The target was a PEP-CTERM protein-sorting domain-containing protein from Microcystis: MNKVAVITGLALAYFAVNVNSLQAANITYNFQGVITSGSLNGTYSGSVSFDDAAITGVDFESIPLTNISFNLLDHSFNLASADVPPVANYFDGTFIGIDYSVTSTNAFFPIANFALTSGLFNLSEAAFTYSPRLGIAGQGSLTFSKVPEPSMVIGLITLGGIGLVFRKRS

The starting design was a 79-residue minibinder: MDLKEQREEVVEKFKKYVKENGFDDIEVRPQSPLSIAFINTKDKTRAAIRQAAGVVFVEESSDASELIKIVVEAYEKLQ

Modelled complex:
């Protein structure tokens, strides 16, 4: 709408409406981490996007991701990889991480199942968790940086107290 | 118990467990599609049960060893 709105005296209000509708799906975080326990080593990174328009700021809220790109041990994963629709999580209006769960059937990928999980109440508690095809399950760190309008940079490092307690059979 | 498919039913089972066992200071809340949160309102400790990476596991805030014990026992009984 840059061509139309430039020339009219009412363009400001009109642009505000149009700009707001164009920005409805515009929250993006980059994230990264490193495996800290279990049988595997490595780093991972990616990005997530979602529309926070539905967030009211009260208690726990989840909103669907519109996109995820995740690179783990030289493999790429996206929205279609997820076991269930992935979400961004909020507590009292503050982003606390995402839920993204993947089961891999690729026998050449060393991880059978992995997840990114949100913090309990704080983004610093967000984590990566994995079960390898062979060996001991483990965890890793997860740090998010909001992709800003130019002046905003957010980076967090978390190694929260996460225990792998057990697995129950069905 | 499958949190991904039965989270609301599972939350109610945990609420019933904590009420019946006299844990009046423990709130049970749905946190996300993969997790249920437990908050001890008296000492401010927190825990969560998560189903992720093909396993069910428990996470805790610092100094939450008593809460974790309760949560693990609840999970084992409610299987």
């Amino acid at each position: 709408m840059n061509k139309v709105a430039v020339i009219t005296g009412l363009a400001l209000a009109y642009f505000a409406v149009n700009v707001n509708s164009l920005q409805a799906a515009n929250i993006t975080y980059n994230f990264q981490g490193v495996i800290t326990s279990g049988s595997l080593n490595g780093t991972y990174s990616g990005s997530v996007s979602f529309d926070d328009a539905a967030i009211t700021g009260v208690d726990f809220e989840s909103i669907p991701l519109t996109n995820i790109s995740f690179n783990l041990l030289d493999h790429s994963f996206n929205l279609a990889s997820a076991d269930v629709p992935p979400v961004a999580n909020y507590f009292d209006g503050t982003f606390i991480g995402i839920d993204y769960s993947v089961t891999s059937t690729n026998a050449f990928f060393p991880i059978a199942n992995f997840a990114l999980t949100s913090g309990l109440f704080n983004l610093s508690e967000a984590a990566f968790t994995y079960s390898p095809r062979l060996g001991i399950a483990g965890q890793g760190s997860l740090t998010f940086s909001k992709v800003p309008e130019p002046s905003m940079v957010i980076g967090l490092i978390t190694l929260g107290g996460i225990g792998l307690v057990f697995r129950k059979r069905s | 118990m499958d949190l991904k498919e039965q989270r609301e039913e599972v939350v109610e089972k945990f609420k019933k467990y904590v009420k019946e066992n006299g844990f009046d200071d423990i709130e049970v809340r749905p946190q996300s599609p993969l997790s249920i949160a437990f908050i001890n309102t008296k000492d401010k400790t927190r825990a969560a049960i998560r189903q992720a990476a093909g396993v069910v596991f428990v996470e805790e805030s610092s100094d939450a060893s008593e809460l974790i014990k309760i949560v693990v026992e609840a999970y084992e009984k409610l299987q």

The site spread across several target strands and their neighbouring loops. Binder Arg29, Gln31 and Ala37 gathered around target Phe60, while binder Ile39 and Arg46 lay against target Phe121. Binder Ser32 and Leu34 met target Asp99, and binder Ala53 rested on target Asn113 and Phe114. All structures and effects on binding described here came from calculation rather than measurement.

The first candidate changed binder arginine 46 to lysine, and predicted affinity stayed about level. This strand residue still touched target Phe121, but the pose shifted and the salt bridge to target Glu125 disappeared, suggesting that this ion pair contributed little. The starting sequence remained the working design.

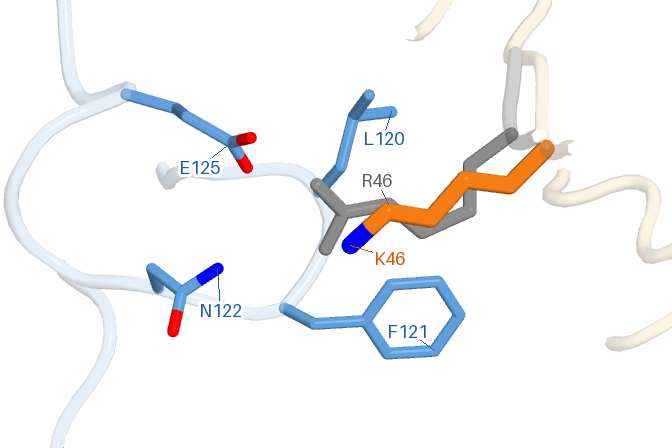
Arginine 46 (gray) to lysine (orange), with target Leu120, Phe121 and Glu125 in blue. These views use one predicted model apiece and draw its polar contacts as dashes; the text counts only contacts that most of the models share.

Alanine 53 to valine, paired with serine 61 to tyrosine, gave a predicted loss. Both were binder loop residues, the first lying against target Asn113 and Phe114, the second grazing target Leu120. The candidate could not be placed reliably, so neither mutation could be singled out.

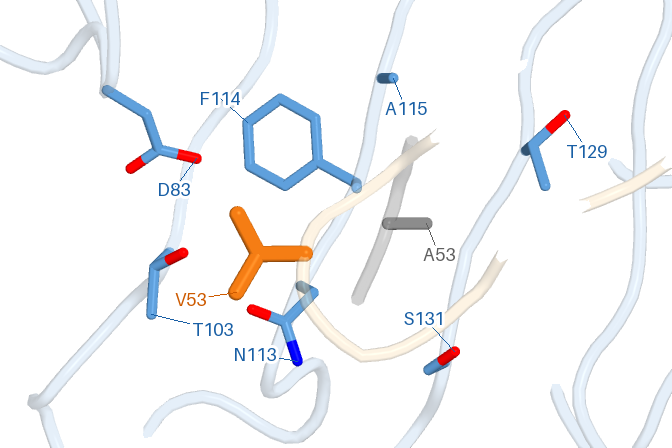
Alanine 53 to valine, overlaid on the earlier pose, near target Asn113 and Phe114.

Alanine 48 to valine with glutamate 60 to alanine was favored by the calculation. In a shifted pose, binder Val48 settled against target Leu120, which alanine had only brushed, while position 60 on the next strand stayed at the margin. Better hydrophobic contact was a plausible cause, although the mutations were not tested separately. Both entered the working design.

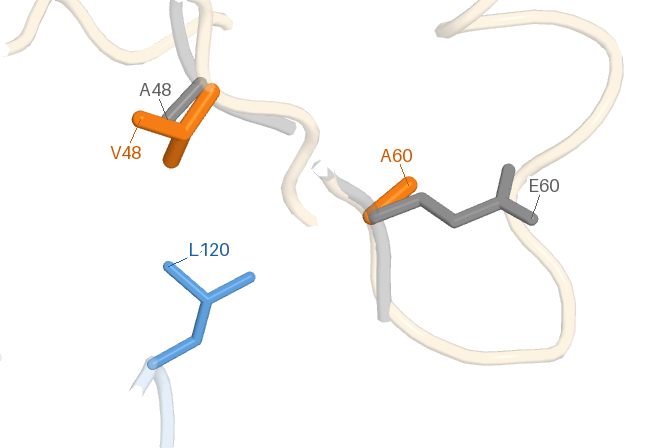
Alanine 48 to valine and glutamate 60 to alanine beside target Leu120, with the old binder overlaid on the new pose.

Changing leucine 34 to aspartate produced a large predicted loss. From its binder loop, leucine had covered target Val84, Asp99 and Ser101, whereas the mutant had no dependable pose. A short carboxylate probably sacrificed that coverage and repelled the target aspartate.

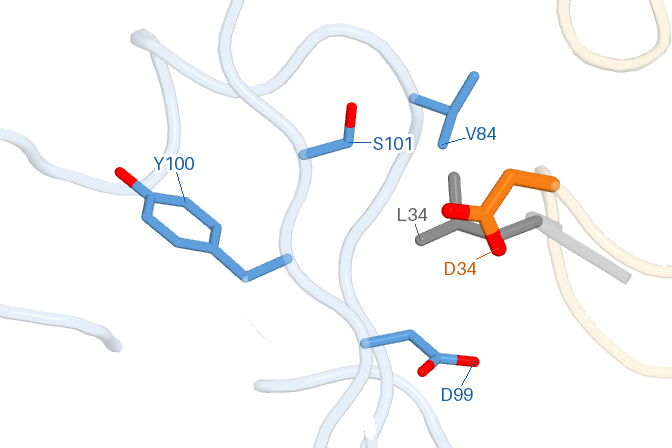
Leucine 34 to aspartate, overlaid on the earlier pose, near target Val84, Asp99 and Ser101.

With alanine 53 to valine alone, predicted affinity decreased sharply. Binder Ala53 had by now nestled among target Asn113, Phe114, Thr129 and Tyr130, its backbone hydrogen-bonded to target Ser131. Valine kept only the Asn113 contact, although binder Arg46 newly reached target Phe60. The branched side chain seemed too bulky for so close an approach.

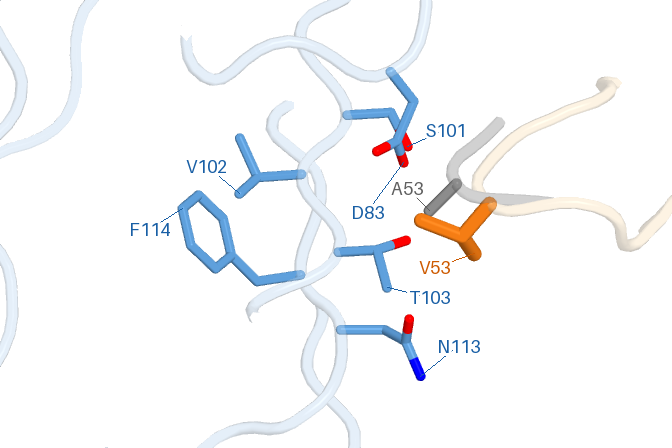
Alanine 53 to valine near target Asn113 and Phe114, with the old binder overlaid on the new pose.

The modelled interaction got weaker when arginine 50 to methionine was combined with serine 61 to methionine. The two positions kept their respective contacts with target Thr117 and Phe121, but methionine could not replace the hydrogen bond from binder Arg50 to the backbone of target Ser118. That loss may have mattered, though the second mutation and a shifted pose left the cause uncertain.

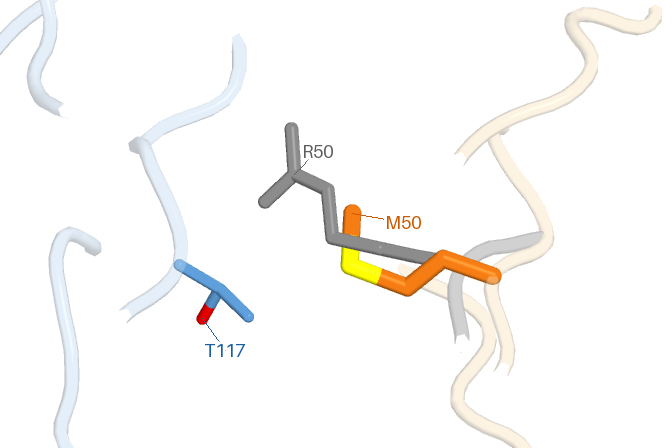
Arginine 50 to methionine beside target Thr117, with the old binder overlaid on the new pose.

Alanine 60 to proline was strongly disfavored by the calculation. The alanine had hardly touched target Leu120, yet its replacement left no reliable binding arrangement. Proline lacks an amide hydrogen and restricts the backbone, so it may have disrupted the binder's own strand.

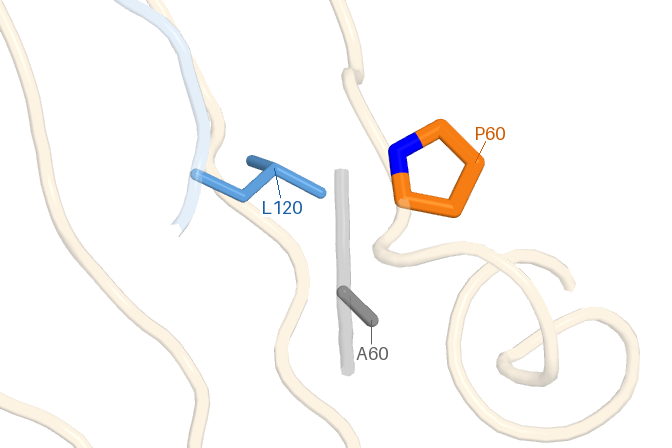
Alanine 60 to proline beside target Leu120.

For leucine 34 to methionine, the predicted effect was positive. Binder Met34 stayed against target Asp99 and Ser101 and gave up target Val84. The contacts alone did not explain the gain, but a flexible, unbranched chain may have followed this surface more comfortably. Methionine was carried forward.

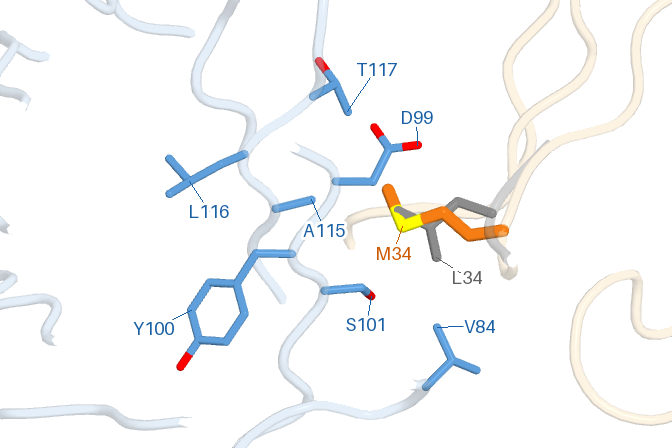
Leucine 34 to methionine among target Val84, Asp99 and Ser101.

Glutamine 31 to lysine brought a predicted gain and joined the working design. This strand position retained its contact with target Phe60 and its backbone hydrogen bond to target Ser62. The differences lay elsewhere: binder Ala37 now touched target Phe60, and binder Arg46 reached target Phe60 and Phe91. Lysine's long hydrocarbon stem may have helped seat the binder on this aromatic patch.

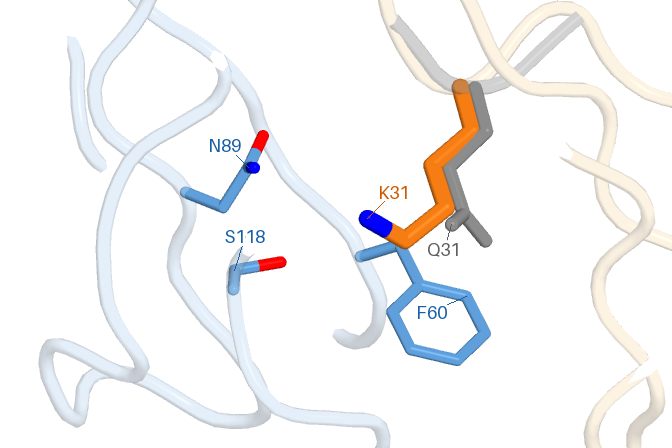
Glutamine 31 to lysine near target Phe60, Asn89 and Ser118.

On mutation of arginine 46 to histidine, the modelled interaction got much weaker. Arginine had formed a salt bridge with target Asp59 while lying against target Phe60, Phe91 and Phe121; histidine touched only target Leu120 and Phe121. Binder Lys4 and Pro33 lost contacts too, while binder Lys31 gained some along target residues 118 to 120. A short, largely neutral ring apparently lacked the reach and charge that arginine and lysine shared.

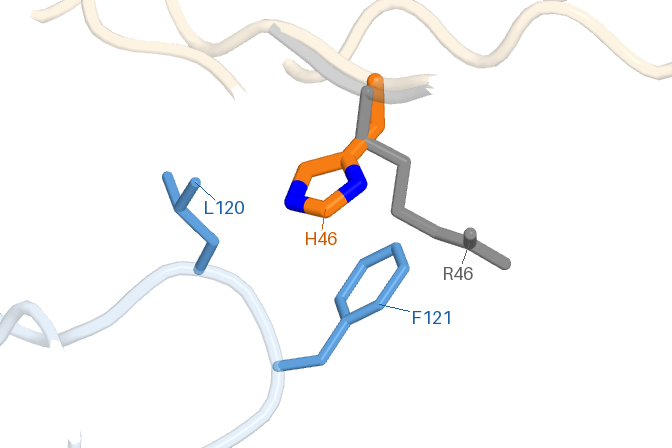
Arginine 46 to histidine beside target Leu120 and Phe121, with the old binder overlaid on the new pose.

Methionine 34 to phenylalanine had a strongly negative predicted effect. The ring added target Val84 and Tyr100 to the existing partners, but binder Pro33 left target Val84 and Pro85, and binder Lys4 lost its hydrogen bond to target Ser101. Rigid bulk appeared to win local contact at its neighbours' expense.

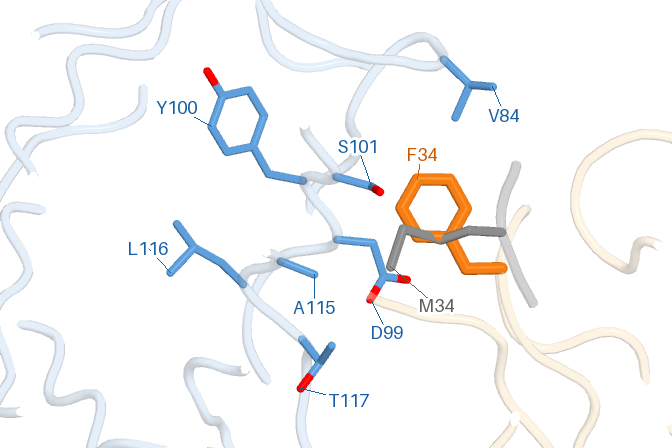
Methionine 34 to phenylalanine among target Val84, Asp99, Tyr100 and Ser101.

Predicted affinity decreased with lysine 4 to phenylalanine. This binder loop lysine had paired with target Asp83, touched target Val84 and hydrogen-bonded to target Ser101. Phenylalanine made no lasting contact, presumably because it offered neither charge nor a donor group. The pose shifted, and binder Lys31 lost its backbone bond to target Ser62.

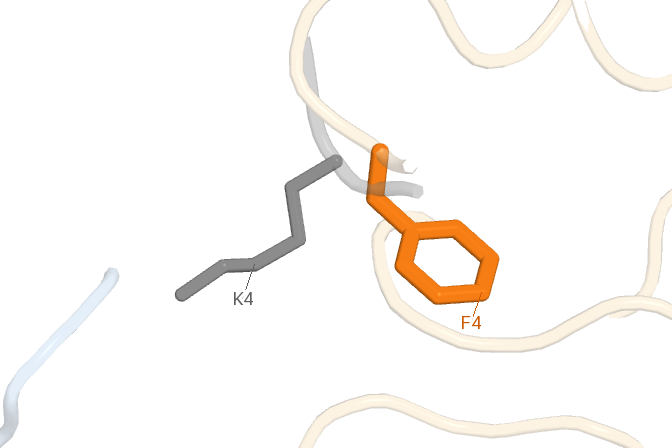
Lysine 4 to phenylalanine, with the old binder overlaid on the new pose and no target residue close enough to draw.

Alanine 53 to valine was then tried in the design carrying Met34 and Lys31, and the predicted loss was large. Valine remained against target Asn113, Phe114 and Thr129 and added target Ala115, but lost target Tyr130 and the backbone bond to target Ser131. Binder Lys4 also lost its polar partners, suggesting that extra bulk here disturbed the wider interface.

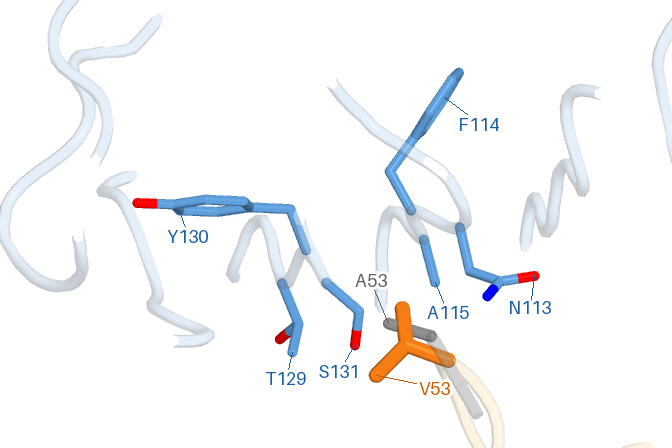
Alanine 53 to valine among target Asn113, Phe114, Ala115, Thr129, Tyr130 and Ser131.

Valine 55 to glutamine together with serine 61 to tyrosine was disfavored by the calculation. Binder Gln55 grazed target Ser131 from a strand position that had lacked a steady partner, and binder Tyr61 traded target Phe121 for contact and a hydrogen bond with target Glu125. In the shifted pose, binder Lys4 lost its polar contacts and binder Lys31 its bond to target Ser62. Each mutation's share remained unresolved.

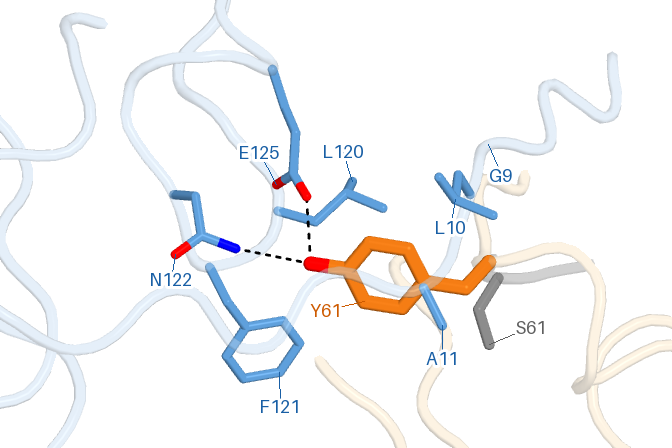
Serine 61 to tyrosine near target Phe121 and Glu125, with the old binder overlaid on the new pose.

Glutamate 59 to lysine left the modelled interaction essentially unchanged. Where glutamate had skimmed target Leu120 from its binder strand, lysine lay against it and formed a salt bridge with target Glu125. The cost of shedding water may have offset the new ion pair. The mutation was not retained.

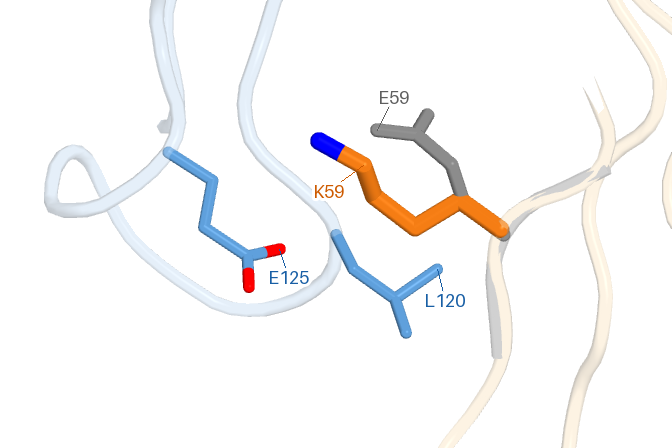
Glutamate 59 to lysine beside target Leu120 and Glu125.

After lysine 31 to asparagine, predicted affinity decreased steeply. The backbone bond to target Ser62 survived, but the side chain no longer met target Phe60. Binder Ala37 and Val48 also left that ring, and binder Arg46 left target Phe91. Asparagine was probably too short for a contact that both glutamine and lysine had supplied.

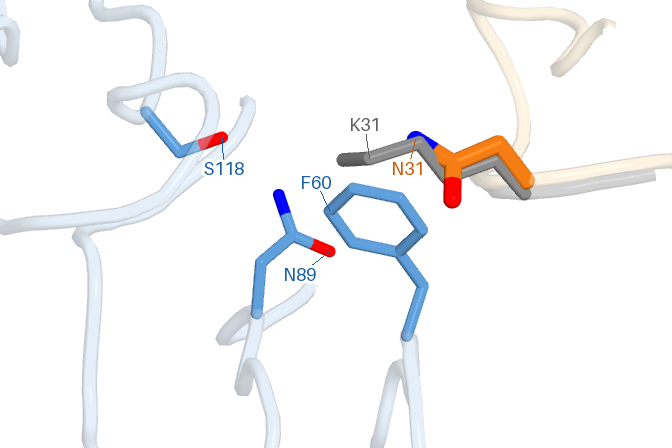
Lysine 31 to asparagine near target Phe60, Asn89 and Ser118.

Valine 48 to methionine resulted in a large predicted loss. Valine had spanned target Phe60 and Leu120, whereas methionine kept only the leucine. Binder Arg46 lost its salt bridge to target Asp59, and binder Pro33 parted from target Val84 and Pro85. The longer chain may have crowded a space suited to a compact one.

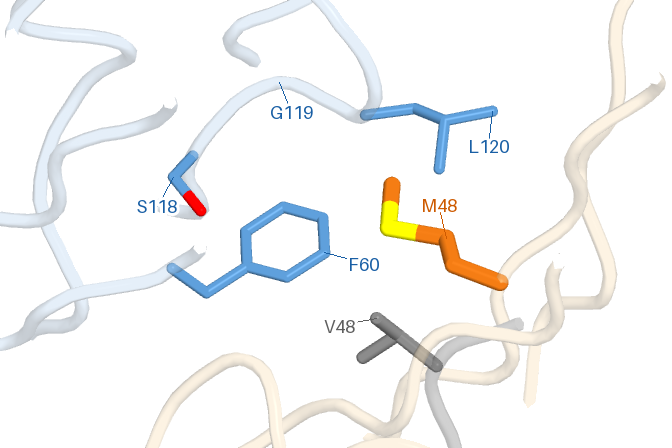
Valine 48 to methionine near target Phe60 and Leu120.

The best design combined alanine 48 to valine, glutamate 60 to alanine, leucine 34 to methionine and glutamine 31 to lysine. It had a confidently modelled interface and a large predicted gain over the start.

Its sequence was: MDLKEQREEVVEKFKKYVKENGFDDIEVRPKSPMSIAFINTKDKTRAVIRQAAGVVFVEASSDASELIKIVVEAYEKLQ

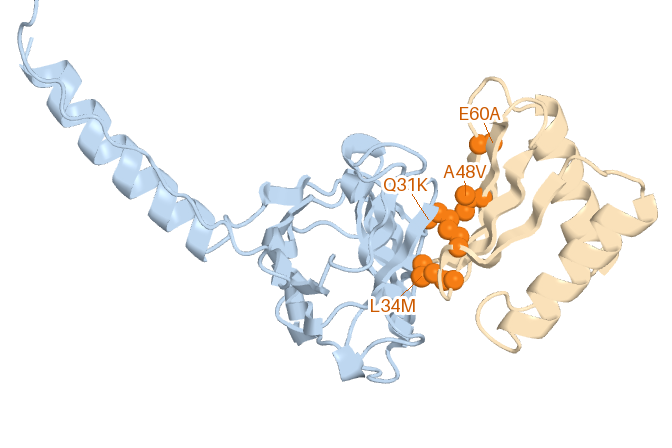
The final complex, with the target in pale blue, the binder in pale orange and the mutated side chains as orange spheres.

Taken together, the predictions favored a binder that enclosed target Phe60 and reached the nearby Phe91, Leu120 and Phe121. On the binder, that meant a long lysine at 31, a long cationic residue at 46 and a compact hydrophobe at 48, although valine's gain was seen only alongside Ala60. Elsewhere they favored flexible methionine at 34 over target Asp99 and Ser101, lysine at 4 beside target Asp83, and small alanine at 53, whose backbone bonded to target Ser131. The hydrogen bond from binder Arg50 also seemed worth keeping, on less direct evidence.

The calculation disfavored shorter replacements at binder positions 31 and 46, added length at 48, branching at 53, an acid or aromatic ring at 34, phenylalanine at 4 and proline in the strand at 60. New contacts alone were a poor guide. Reaching target Glu125 brought no predicted gain, and binder Lys31 repeatedly acquired hydrogen bonds to target Ser118 and Gly119 in candidates with lower predicted affinity. Those candidates had loosened the hold of binder Lys4 or Pro33, suggesting that the predictions favored keeping both the aromatic patch and the target's Asp83 to Pro85 loop engaged at once.